# Fitting a nanobody to a helix and its flanking loops

How can a binder grip a surface made largely of small side chains and exposed backbone? This site on a DUF3168 domain-containing protein from Thalassospira sp. MCCC 1A01428 posed that problem. Its helix and neighboring loops offered peptide groups and scattered charges, which need new partners when they lose contact with water. All structures and binding effects described here came from computational prediction rather than measurement.

Target sequence: MVASIAVQAGLYGALTEALSCPVYEDVPVNATMPYVVFDNNLVLDADYISGAHERITFYLSVYSSYPGSLEAQTILGLIKQTLHQKRLALSAGVMEAMRVRRLTVSPDIEDETYIGSCTIEVMVQP

Starting nanobody: QVQLQESGGGLVQPGGSLRLSCAASGRIGSIPASSWFRQAPGKEREFVAVATEGNRYTFYADSVQGRFTVSRDDAKNTVYLQMNSLKPEDTAVYYCAIKAAVTPSYYERYWGQGTQVTVSS

Co-folded model of the target and the binder:
Amino acid sequence: MVASIAVQAGLYGALTEALSCPVYEDVPVNATMPYVVFDNNLVLDADYISGAHERITFYLSVYSSYPGSLEAQTILGLIKQTLHQKRLALSAGVMEAMRVRRLTVSPDIEDETYIGSCTIEVMVQP
Amino acid sequence: QVQLQESGGGLVQPGGSLRLSCAASGRIGSIPASSWFRQAPGKEREFVAVATEGNRYTFYADSVQGRFTVSRDDAKNTVYLQMNSLKPEDTAVYYCAIKAAVTPSYYERYWGQGTQVTVSS
């Protein structure tokens, strides 16, 4: 679990540096779109065969009020460009691999918004 | 309208220390991220470190992890880079950069003019 804290800190810093929109862990009541949020859904797998390894999955959402899917797709693309197949220096543990997966954009018709989604799968040696 | 003033660069021997400062002035909203980059002669500008608001998150390039410390004084709109155990390969022009909120949902990046750091025996 210490490794997941270090990985999230790295992801937050990297994305805040790279993106032109806010990145949130907790969305403020009056947040203005677009923004990216960590959904706080973390799945942790342990691999004991070759030693302590963790597979950590982060779920991110992109909220956009731009008409059509272009803004959400653009932000997802930047997330992938920033993180996919990169290695981040961690305050704890060693990052072995990182992949951005499952990029989707779906309309929320009632709110006239588009919601982008992706997962970031990280393999670490704690 | 936004101006960044870097200071603290200079010549230092290997193993020495320097502290860089970068003060932001002008009409500035919030500053979600403050960063340091560097560029050695003949090389591309590279990321060094970033601190987010309130020093909540800091992140470093592999080459400086453990030797450099980034921090912010948000009351003064100032970001610092403490550089310890300096090596000749740290020789570069160091640029500060900020991400400043222009609107609640849009950050704009501003750059300083750079300060020279030279590490030589």

Numbering is sequential along each chain, not by an antibody scheme. All mutations were in the binder, whose starting sequence was the first working design.

## Trial 1: p.Tyr107Lys

Binder Tyr107, in CDR3, formed a backbone-to-backbone hydrogen bond with target Ser20 and lay against Ser20, Cys21 and Pro22. With lysine, the design ranked far lower, and no reliable binding pose emerged. Lysine has the same backbone groups, so the ring's packing probably mattered.

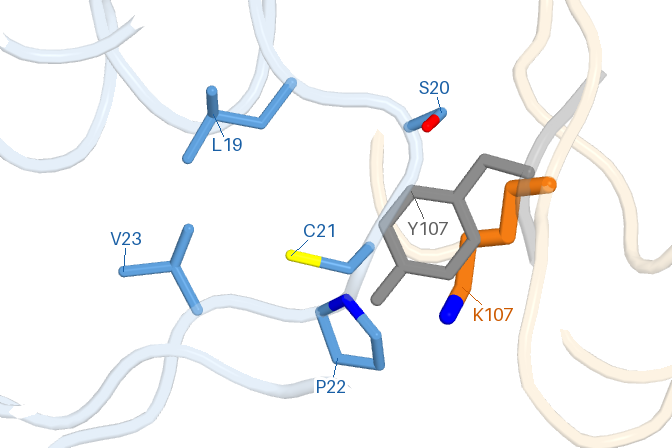
Close-up of p.Tyr107Lys, with the old side chain gray, the new one orange and target residues Leu19 to Val23 blue. The close-ups each come from a single predicted structure, whose polar contacts are dashed; a bond that most other predictions lack is treated as absent in the text.

## Trial 2: p.Ser105Thr

In CDR3, binder Ser105 touched target Thr32 and hydrogen-bonded to the Met33 backbone. Threonine was predicted to weaken binding, and the complex could not be modelled confidently. Since the hydroxyl remained, the added methyl group may have crowded the site.

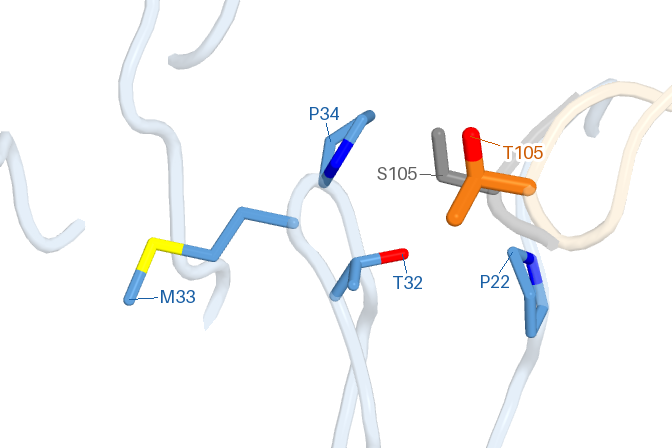
The p.Ser105Thr site beside target Thr32, Met33 and Pro34.

## Trial 3: p.Pro32Asn

Binder Pro32, in CDR1, only grazed target Thr16. The asparagine variant ranked higher and became the working design. Asn32 and binder Thr52 now both rested against Thr16, while binder Tyr107 lost contact with target Cys21. Removing proline's constraint may have let the loop settle against the helix.

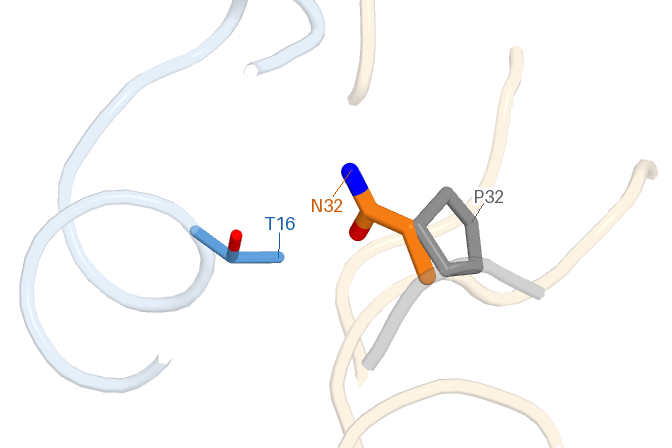
The p.Pro32Asn site beside target Thr16.

## Trial 4: p.Tyr107Lys

Binder Tyr107 now contacted target Ser20 and Pro22 and retained its backbone bond to Ser20. Lysine was again expected to hurt badly, leaving no dependable pose. The earlier failure thus seemed not to hinge on the Cys21 contact.

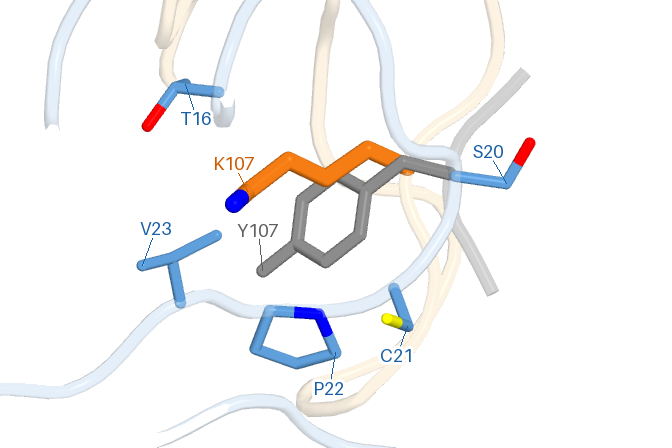
Target Thr16 and Ser20 to Val23 around p.Tyr107Lys.

## Trial 5: p.Tyr57Ser and p.Pro104Val

Binder Tyr57, in CDR2, lay against target Ala9, Tyr12 and Glu25 and hydrogen-bonded to Glu25. Binder Pro104, in CDR3, brushed target Pro22 and Thr32. The pair ranked far below the working design and could not be placed reliably. Serine was probably too short to replace tyrosine, although losing proline could also have loosened CDR3.

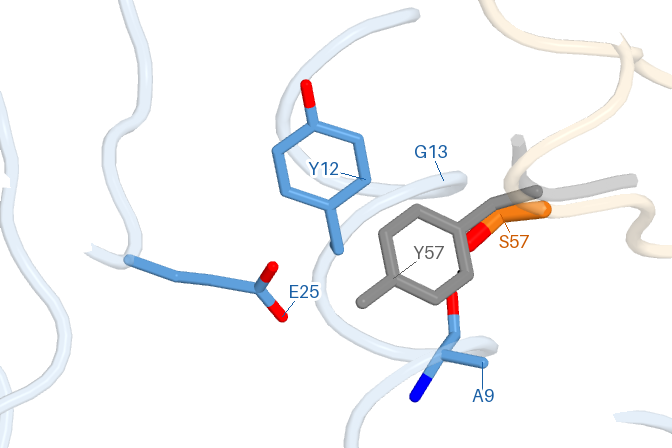
The p.Tyr57Ser site with target Ala9, Tyr12, Gly13 and Glu25.

## Trial 6: p.Ala33Trp and p.Tyr57Ser

Binder Ala33, in CDR1, sat against target Thr16, while binder Tyr57 spanned target Ala9, Tyr12 and Glu25. Together, the mutations were predicted to weaken binding greatly, with no convincing pose. Crowding by tryptophan, loss of the tyrosine ring, or both could have been responsible.

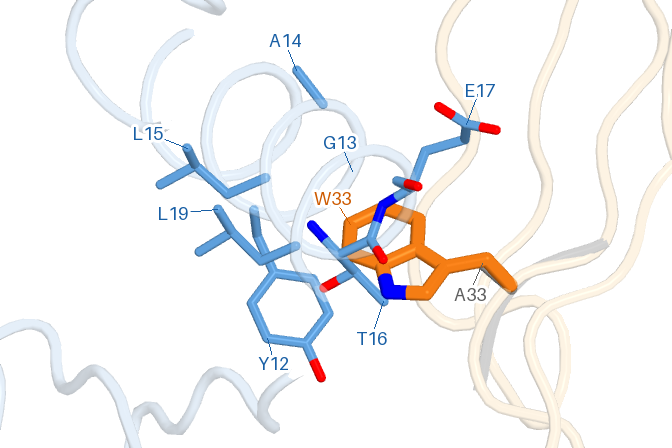
Mutation p.Ala33Trp laid onto the earlier design's pose, near target Tyr12 to Glu17.

## Trial 7: p.Lys99Arg

From CDR3, binder Lys99 touched target Glu17 and hydrogen-bonded to the backbones of Glu17 and Leu19. Arginine ranked about the same, so lysine stayed. The new side chain kept those contacts and added a bond to the target Ala18 backbone, but binder Ser35 lost its hydrogen bond to Glu17. Gain and loss may have cancelled.

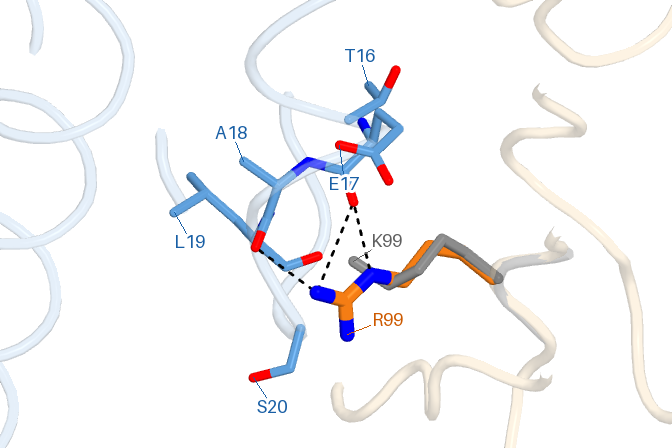
Target Thr16 to Ser20 around p.Lys99Arg.

## Trial 8: p.Phe59Ala and p.Tyr106Leu

Binder Phe59, in CDR2, covered target Gly10, Ala14 and Leu88, and binder Tyr106, in CDR3, leaned on target Ser20. The combination was expected to help, and both mutations entered the working design.

Ala59 touched only Gly10 and Leu106 scarcely reached Ser20, but binder framework residue Tyr60 gained a backbone-to-backbone hydrogen bond with target Ala89. Less bulk may have let the backbones approach, though neither mutation was tested alone.

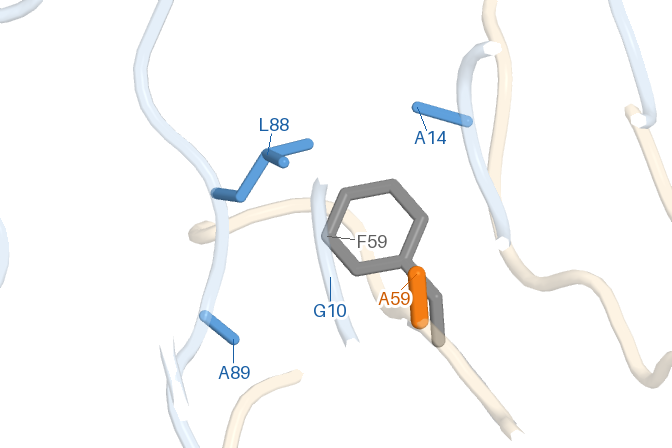
The p.Phe59Ala site with target Gly10, Ala14, Leu88 and Ala89.

## Trial 9: p.Tyr107Lys

Binder Tyr107 now packed only against target Pro22, alongside its backbone bond to Ser20. Lysine ranked far lower and gave no trustworthy complex, suggesting that even this reduced packing mattered.

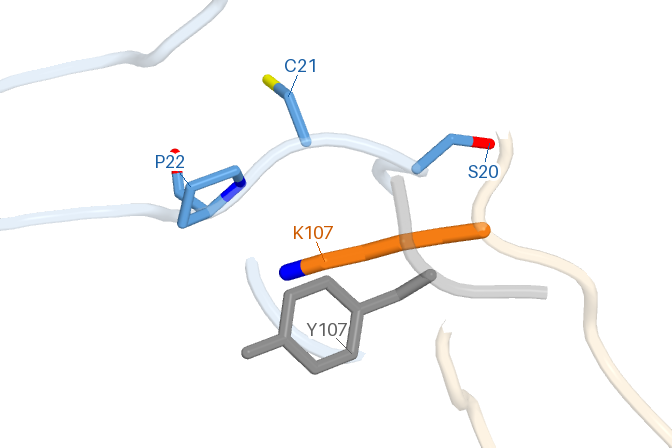
Mutation p.Tyr107Lys overlaid on the earlier design's pose, beside target Ser20, Cys21 and Pro22.

## Trial 10: p.Lys99Trp

Binder Lys99 touched target Glu17 and at this stage donated hydrogen bonds to the backbones of Thr16, Glu17 and Leu19. Tryptophan was predicted to weaken binding severely, and the pose became uncertain. Its rigid, neutral ring probably could not satisfy the carbonyls clustered at the helix end.

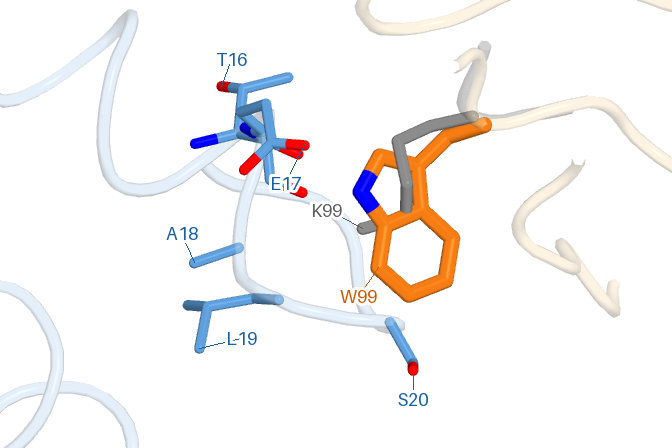
Mutation p.Lys99Trp laid onto the earlier design's pose, with target Thr16 to Ser20.

## Trial 11: p.Asn32Asp

Binder Asn32 rested on target Thr16. Aspartate, similar in shape but negatively charged, ranked far lower. It still touched Thr16, yet binder Ala59 lost target Gly10, and the hydrogen bonds from binder Tyr60 and Lys99 to target Ala89 and Thr16, respectively, disappeared. The cost of partly burying a charge may have shifted the whole binder.

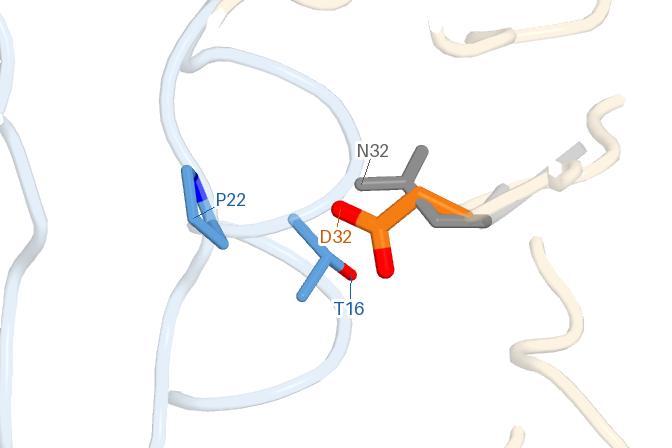
The p.Asn32Asp site with target Thr16 and Pro22.

## Trial 12: p.Lys99Arg

Binder Lys99 still bonded to the backbones of target Thr16, Glu17 and Leu19. This time arginine was predicted to strengthen binding, and it joined the working design.

Arg99 bonded to the Glu17, Ala18 and Leu19 backbones and lay along Glu17, Leu19 and Ser20. Binder Ser35 again lost its bond to Glu17, but broader packing than in trial 7 may have outweighed that loss. The value of arginine apparently depended on the intervening changes at binder positions 59 and 106.

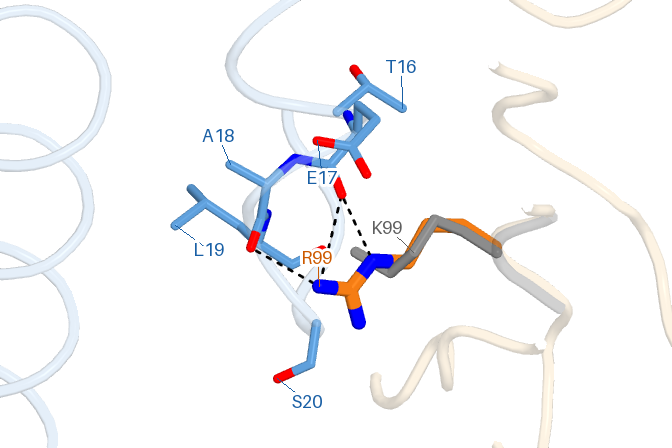
Mutation p.Lys99Arg alongside target Thr16 to Ser20.

## Trial 13: p.Tyr107Lys

With Arg99 installed, binder Tyr107 retained its contact with target Pro22 and its backbone bond to Ser20. Lysine was once more expected to hurt greatly, and no credible pose resulted. Gains nearby apparently could not replace the ring.

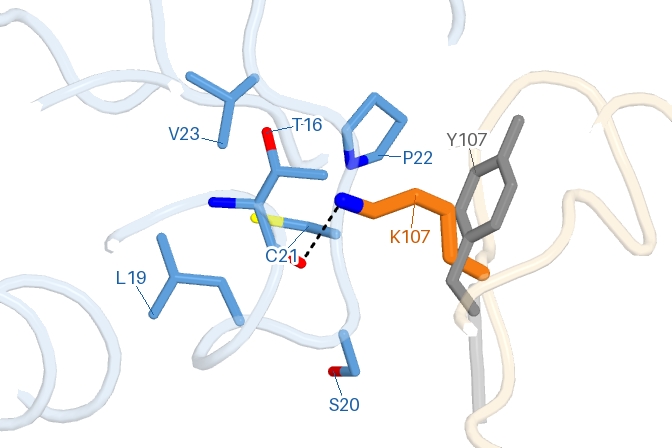
The p.Tyr107Lys site with target Thr16 and Leu19 to Val23.

## Trial 14: p.Tyr57Ser and p.Tyr107Lys

Binder Tyr57 met target Ala9, Tyr12 and Glu25, while binder Tyr107 met target Ser20 and Pro22. The double mutant ranked far lower and lacked a reliable pose. Because p.Tyr107Lys alone had done likewise, this revealed little about position 57.

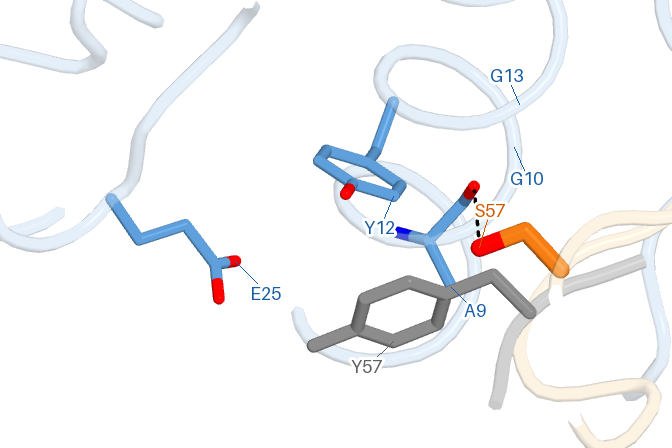
Target Ala9, Gly10, Tyr12, Gly13 and Glu25 around p.Tyr57Ser.

## Trial 15: p.Asn32Pro

Binder Asn32, still against target Thr16, was returned to proline. The reversion was predicted to weaken binding sharply and was not kept.

Pro32 also touched Thr16, and packing appeared between binder Ser35 and target Glu17 and between binder Tyr107 and target Ser20 and Cys21. However, binder Asp62 and Arg99 stopped packing against target Arg87 and Ser20, respectively. Proline may have tilted the binder, but these contacts did not explain the size of the drop.

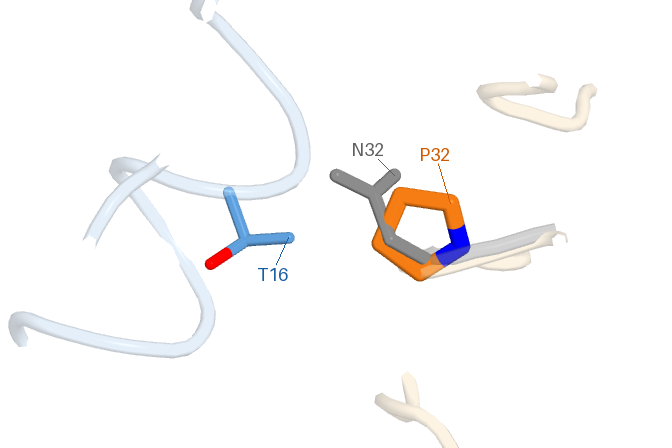
The p.Asn32Pro site beside target Thr16.

## What this target wants from a binder

The best design came from trial 12 and carried p.Pro32Asn, p.Phe59Ala, p.Lys99Arg and p.Tyr106Leu. It ranked far higher than the start, with a moderately confident predicted interface.

Final nanobody: QVQLQESGGGLVQPGGSLRLSCAASGRIGSINASSWFRQAPGKEREFVAVATEGNRYTAYADSVQGRFTVSRDDAKNTVYLQMNSLKPEDTAVYYCAIRAAVTPSLYERYWGQGTQVTVSS

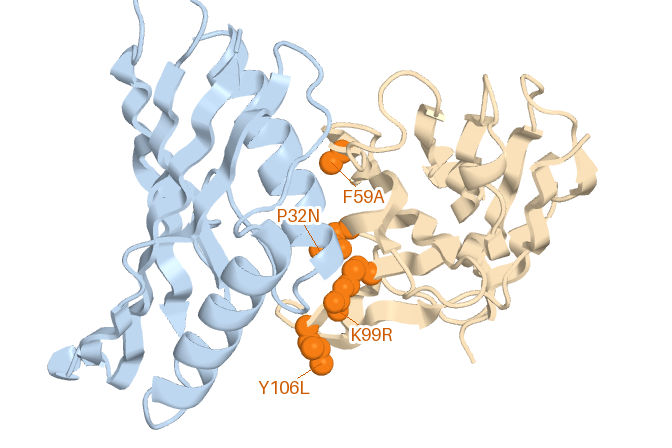
The final complex, with the target pale blue, the binder pale orange and side chains that differ from the start as orange spheres.

The predictions favored long, positively charged hydrogen-bond donors at the end of the target helix. Binder Arg99 served the backbone there, while the untested Arg109 formed a salt bridge with target Glu17. They also favored an aromatic ring at binder position 107 against target Pro22, a small serine at 105 beside the target Met33 backbone, and a neutral asparagine at 32 against target Thr16.

Smaller residues at binder positions 59 and 106 were favored as a pair, accompanied by backbone pairing between binder Tyr60 and target Ala89. Binder Tyr57 appeared worth keeping, though it was never changed alone. Salt bridges from binder Arg56 to target Glu25 and from binder Asp62 to target Arg87 also featured in the model but went untested.

The predictions argued against lysine at binder position 107, tryptophan at 99, proline or aspartate at 32 and, less strongly, threonine at 105.